Q: The target is an ArsR-family DNA-binding transcriptional regulator from the PVC group: MKADIAMIDTPKCLNTSKVARLKKGLEADAFVDIAKIYKALSHPSRLQVLYLLGLEPCCVCDLSHVMGIPVPTASQYLRILRKAGLVEFEKDGKFIIYSLTLTARSLGDLGKVNGI

The starting nanobody, numbered sequentially rather than by an antibody scheme, is: QVQLQESGGGLVQAGGSLRLSCAASGSISIIIAMGWYRQAPGKEREFVAGIYEGDYTYYADSVKGRFTISRDNAKNTVYLQMNSLKPEDTAVYYCAVDLAGDYDDDSDDPDGDLYWGQGTQVTVSS

A: All the structures and outcomes here are model predictions, untested by experiment.

Q: Is the variant with E53→V, in the nanobody's CDR2, a stronger binder than the starting design?

A: No, it is predicted to be weaker, so the start remains the baseline. Valine still touches target F95 and I96, but loses glutamate's packing and backbone hydrogen bond with target V60. Nearby, binder Y52 loses contact with target P72 and S75, and binder D55 loses its salt bridge to target K94.

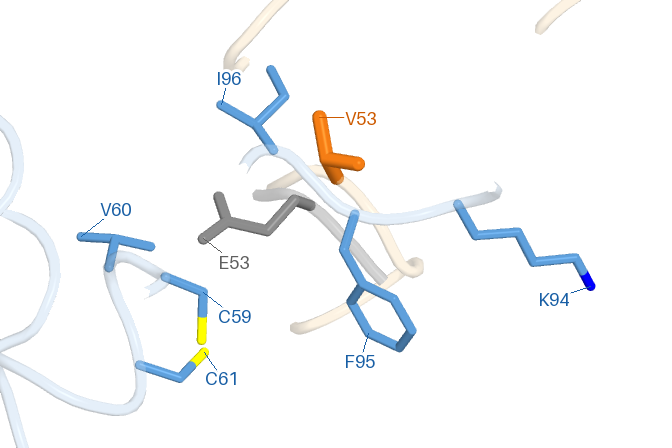
E53→V beside target V60, F95 and I96, with the old side chain gray, the new one orange and target residues blue. Each close-up shows one of several predicted models, with close polar atoms joined by dashes; the text goes by what most predictions agree on, which may be fewer bonds.

Q: How does E53→D compare with the baseline?

A: It probably outperforms it, and is carried forward. The shorter aspartate stays against target F95 and I96 and hydrogen-bonds to the backbone of I96 instead of V60. This site may suit a side chain that can bond to the target's backbone, with aspartate's reach fitting better.

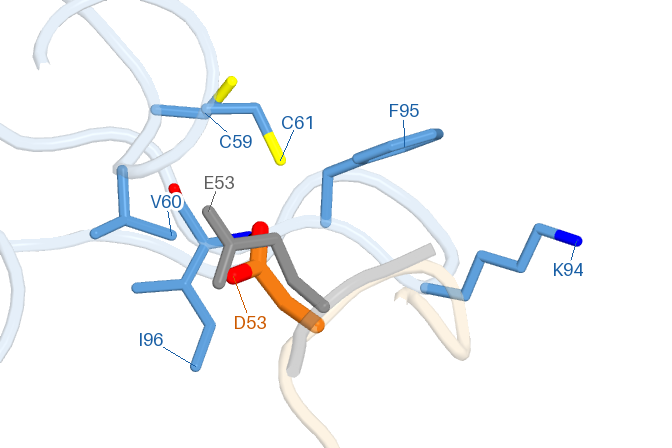
E53→D beside target V60, F95 and I96.

Q: Is Y58→V, also in CDR2, beneficial, detrimental or neutral?

A: Detrimental in the model, so tyrosine stays. Its ring lies across target P70, V71 and P72, whereas valine reaches only P72. Valine is probably too small to cover this nonpolar patch.

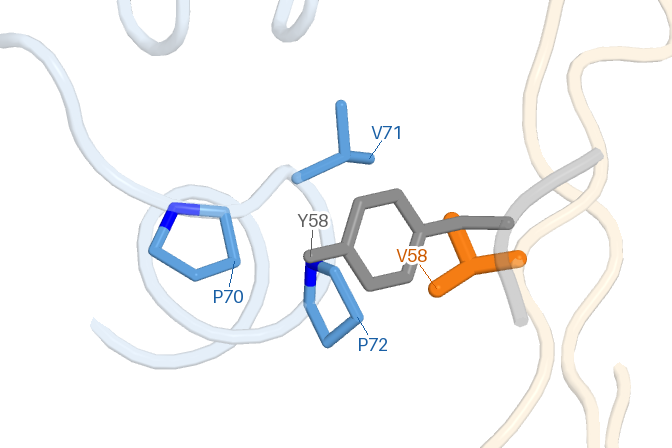
Y58→V beside target P70, V71 and P72.

Q: Do D53→H, Y56→H and D105→R together make a stronger binder?

A: No, predicted binding is weaker, and the baseline holds. In CDR2, H53 keeps aspartate's contacts and adds target C59, while H56 retains target C61 but loses V71. In CDR3, R105 forfeits a salt bridge to target K83, whose positive charge it now shares. Either loss could matter, but neither is isolated.

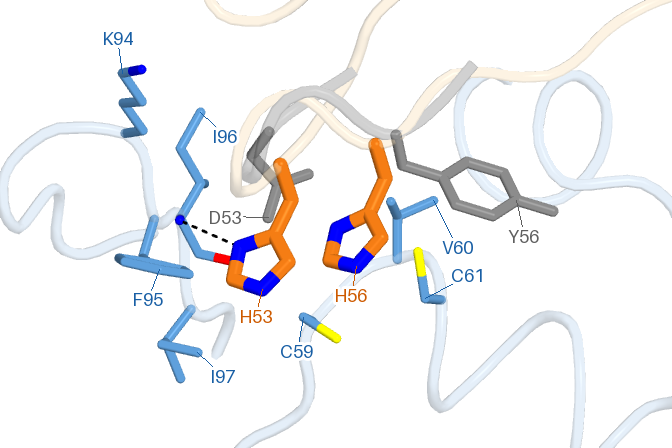
D53→H and Y56→H near target C59, C61, F95 and I96.

Q: How does the combination of I31→Y, D98→S and S107→T fare?

A: It probably falls far short of the baseline, and is dropped. The model cannot place this variant reliably, so its contacts are unknown. In the baseline, CDR3's D98 forms salt bridges with target R79 and R82, while binder I31 and S107 only graze target I96 and K39, respectively. Losing the charge is a plausible cause, though the other changes may contribute.

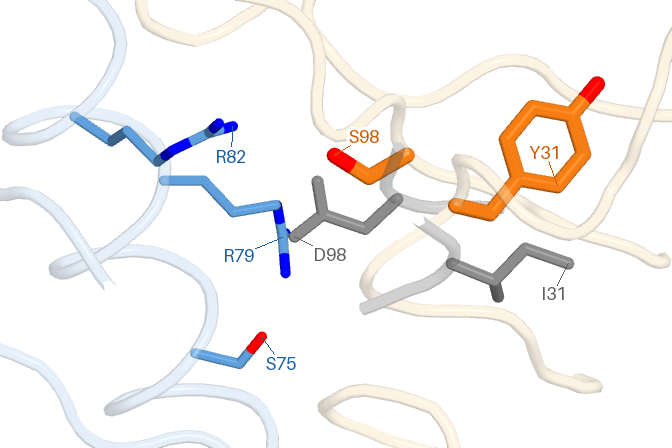
D98→S and I31→Y, shown with target S75, R79 and R82.

Q: Which label fits Y58→Q: beneficial, detrimental or neutral?

A: Strongly detrimental, by prediction, so Y58 stays. Like valine, glutamine meets target P72 but loses P70 and V71. The contacts alone do not explain the larger penalty, although a polar amide may suit this nonpolar surface even less.

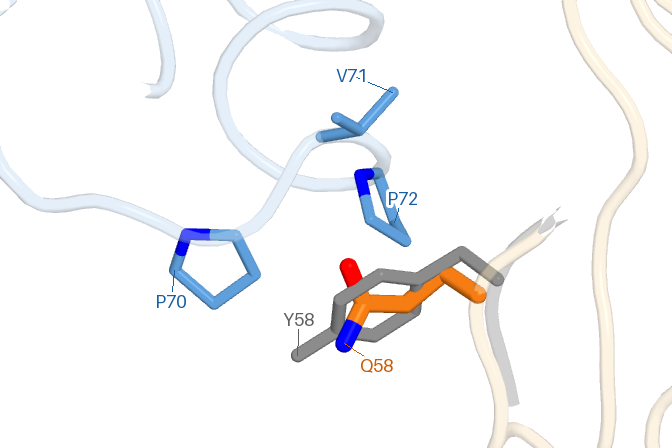
Y58→Q beside target P70, V71 and P72.

Q: Does L114→I, in CDR3, strengthen binding?

A: No, it is expected to weaken it, and leucine is kept. Both isomers touch target R79, but with isoleucine, binder D98 no longer rests against that arginine. Branching closer to the backbone may disturb the local fit, and a new backbone hydrogen bond between binder S107 and target K83 apparently fails to compensate.

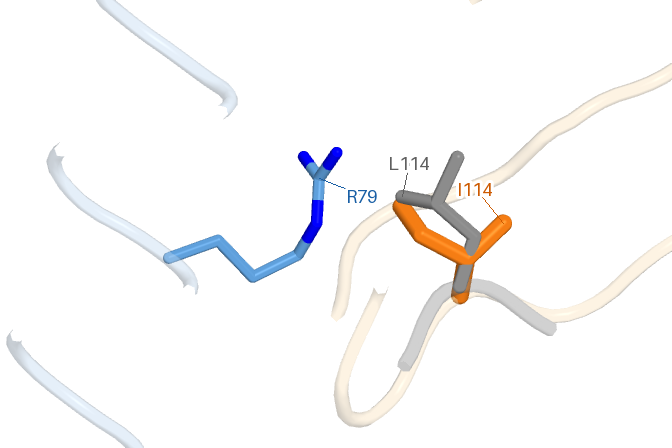
L114→I beside target R79.

Q: What effect does I32→T have in CDR1?

A: It probably underperforms the baseline by a wide margin, and is discarded. Isoleucine nestles against target R82, F89 and I96, while the smaller, more polar threonine reaches only I96. This suggests the position needs hydrophobic bulk to span the target's helix and strands.

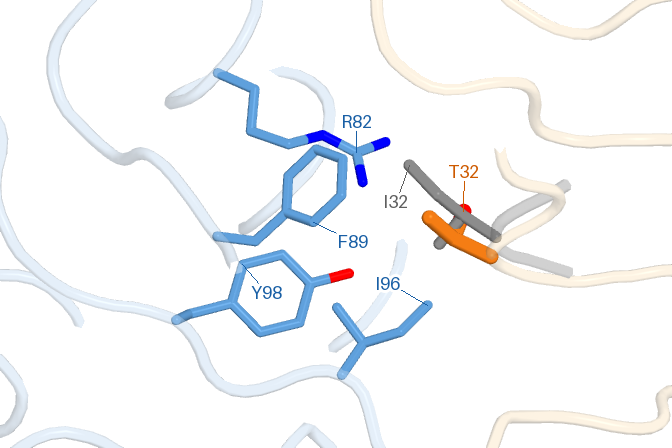
I32→T among target R82, F89, I96 and Y98.

Q: How would you label L99→P, in CDR3?

A: Detrimental, as computed, leaving the baseline unchanged. Leucine only brushes target R82 and proline makes no lasting contact, yet binder I32 also loses its contact with R82. Proline restricts the backbone and lacks an amide hydrogen, so it may act indirectly by reshaping the loop.

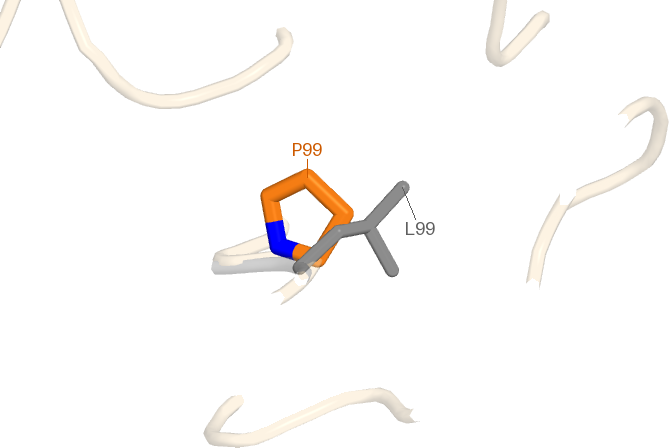
L99→P, with no target residue near enough to be drawn.

Q: Is the variant with Y56→L, A100→P and D113→Y a stronger binder?

A: Yes, it is predicted to be stronger, and all three changes join D53 in the baseline. Binder L56 keeps the contacts with target C61 and V71, and P100, like alanine, sits against target F89. In CDR3, Y113 gives up a salt bridge to target K83 but still lies along R79 and K83 and now reaches I80. Broader nonpolar contact or a stiffer loop could help, but this round cannot assign the credit.

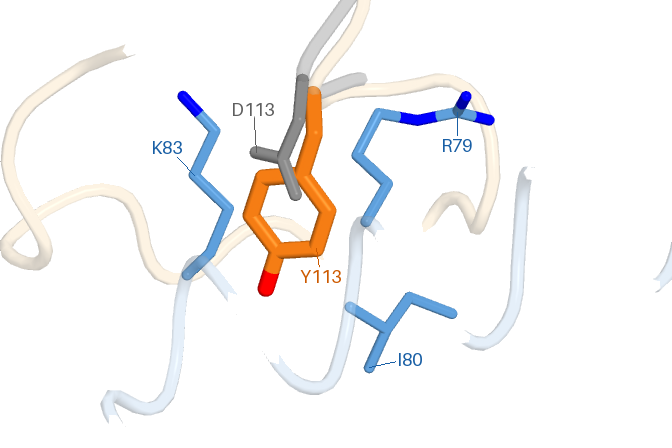
D113→Y beside target R79, I80 and K83.

Q: How do I30→F, Y58→I and D105→Y together compare with that new baseline?

A: They probably do far worse, and none is kept. Binder F30 adds target K91, but I58 misses target P70, and Y105 loses aspartate's faint contact with target K36. Binder I32 and L56 also part from target R82 and C61, respectively. The earlier rounds make removing Y58 a likely contributor.

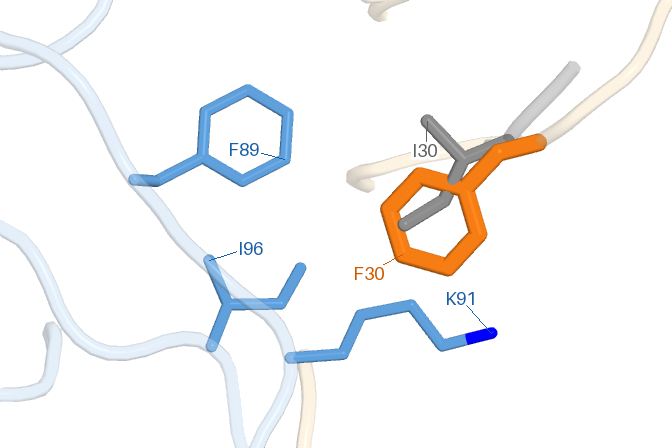
I30→F beside target F89, K91 and I96.

Q: Are D55→S, D104→S and D108→L jointly beneficial, detrimental or neutral?

A: Strongly detrimental in the model, so the aspartates stay. The salt bridges from binder D55 to target K94 and from D108 to target K39 vanish, though L108 still touches K39. Binder S104 loses a marginal contact with target K36. Hydrogen bonds from binder G54 to target K94 and from D111 to target Q76 also go. The target's lysines seem to favor acidic partners, though no single change is isolated.

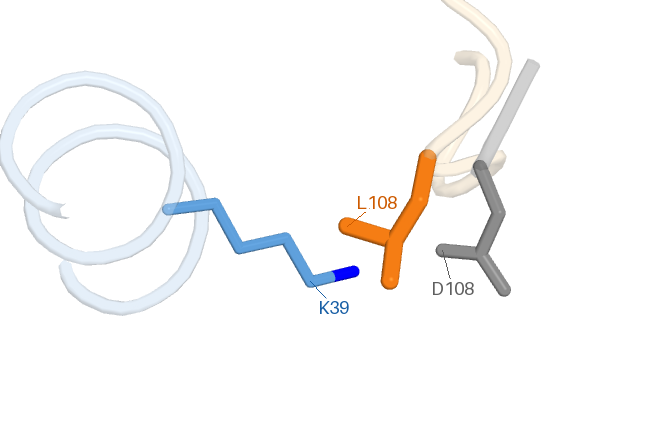
D108→L beside target K39.

Q: Does combining G54→Q, D98→K and P100→Y give stronger binding?

A: No, it is predicted to be much weaker, and the baseline stands. No trustworthy bound arrangement emerges, so only the old contacts offer clues. Binder K98 puts a positive charge where aspartate pairs with target R79 and R82. Replacing G54 may upset its backbone hydrogen bond with target K94, and Y100 may crowd target F89.

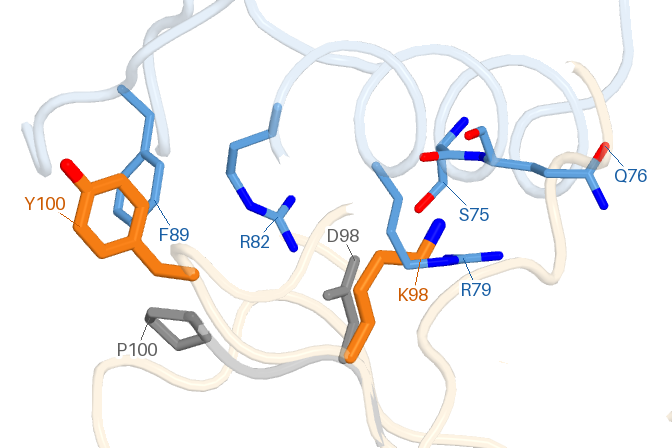
D98→K and P100→Y laid onto the earlier design's pose, near target R79, R82 and F89.

Q: How does I30→Q, in CDR1, affect the binder?

A: It probably underperforms the baseline, so isoleucine remains. Glutamine keeps target F89 but loses I96, and binder D111 loses its hydrogen bond to target Q76. A nonpolar side chain seems better matched to F89 and I96, both hydrophobic strand residues.

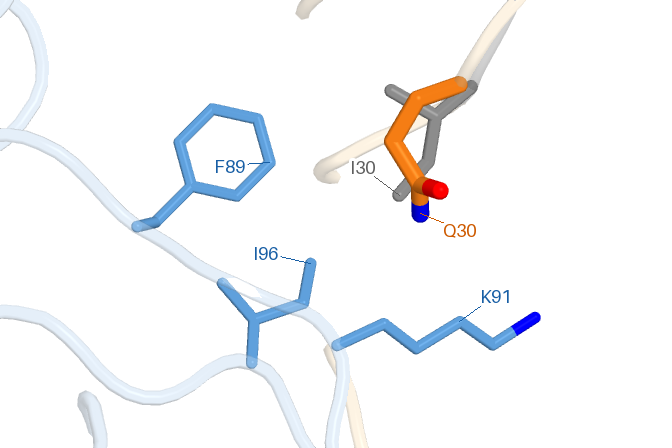
I30→Q beside target F89, K91 and I96.

Q: What label goes to D53→E, L56→F and Y103→D together?

A: Strongly detrimental, by prediction, and they are set aside. Binder E53 moves its hydrogen bond from target I96 back to V60, the arrangement less favored earlier, while F56 keeps leucine's contacts. In CDR3, D103 loses tyrosine's contact with target K83 despite its complementary charge. Binder Y52 also leaves target P72, and D111 loses its bond to target Q76, so the cost may be shared.

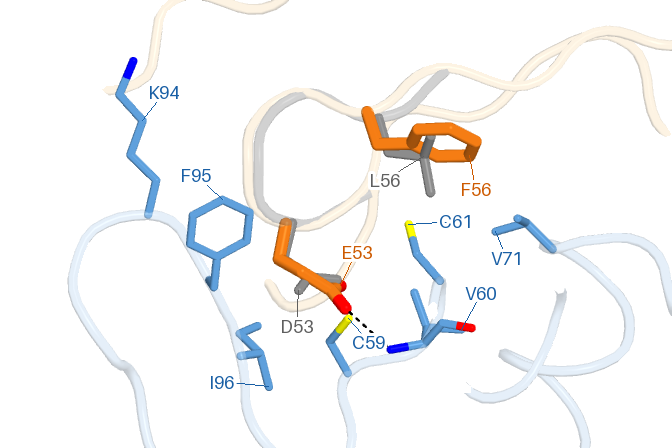
D53→E and L56→F near target V60, C61, V71 and I96.

Q: Is the variant with M34→G, L56→F and L114→T a stronger binder?

A: No, modelled binding is much weaker, and the baseline is retained. Here binder F56 loses target C61 and V71, and T114 trades contact with target R79 for a hydrogen bond to K83. Binder D105, P110 and D111 gain polar contacts, but I32, P110 and Y113 lose packing against target R82, Q76 and I80, respectively. CDR1's position 34 has no stable target contact either way, but it usually points into a nanobody's core, so glycine might loosen the loops' support.

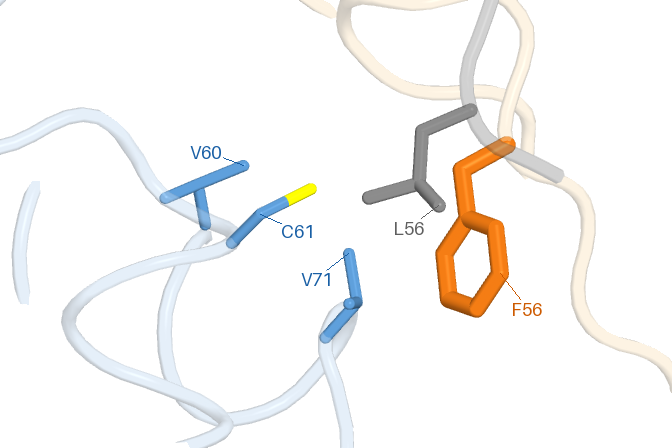
L56→F with target V60, C61 and V71.

Q: Which design is best overall?

A: The one carrying E53→D, Y56→L, A100→P and D113→Y. It is predicted to be far better than the start, with moderate confidence in its interface: QVQLQESGGGLVQAGGSLRLSCAASGSISIIIAMGWYRQAPGKEREFVAGIYDGDLTYYADSVKGRFTISRDNAKNTVYLQMNSLKPEDTAVYYCAVDLPGDYDDDSDDPDGYLYWGQGTQVTVSS

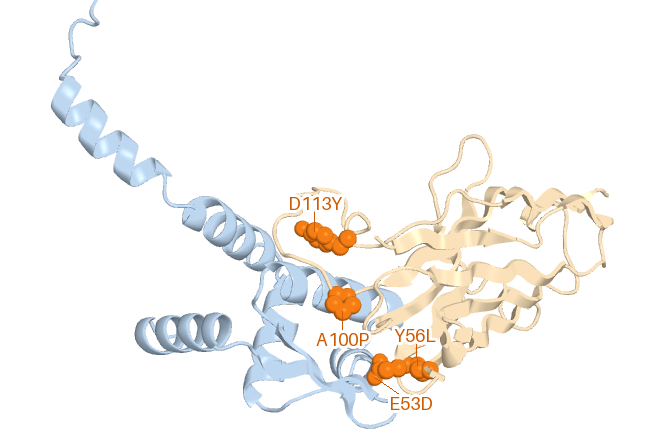
The whole final complex, with the target pale blue, the binder pale orange and side chains that differ from the start as orange spheres.

Q: What does this target want from a binder?

A: The predictions favor acidic residues facing its basic ones: binder D98 with target R79 and R82, D111 with R79, D55 with K94, and D108 with K39. That evidence comes from contacts and combined changes. A single change supports aspartate at binder position 53, bonded to the backbone of target I96.

They also favor well-fitted hydrophobic surfaces: binder I30 and I32 against target F89 and I96, the ring of Y58 across target P70 to P72, and L114 along target R79. Binder L56, P100 and Y113 are favored as a set.

They argue against smaller or more polar residues at binder positions 32 and 58, glutamine at 30, proline at 99, branching near the backbone at 114, and combinations that remove the acids paired with target R79, R82, K39 or K94.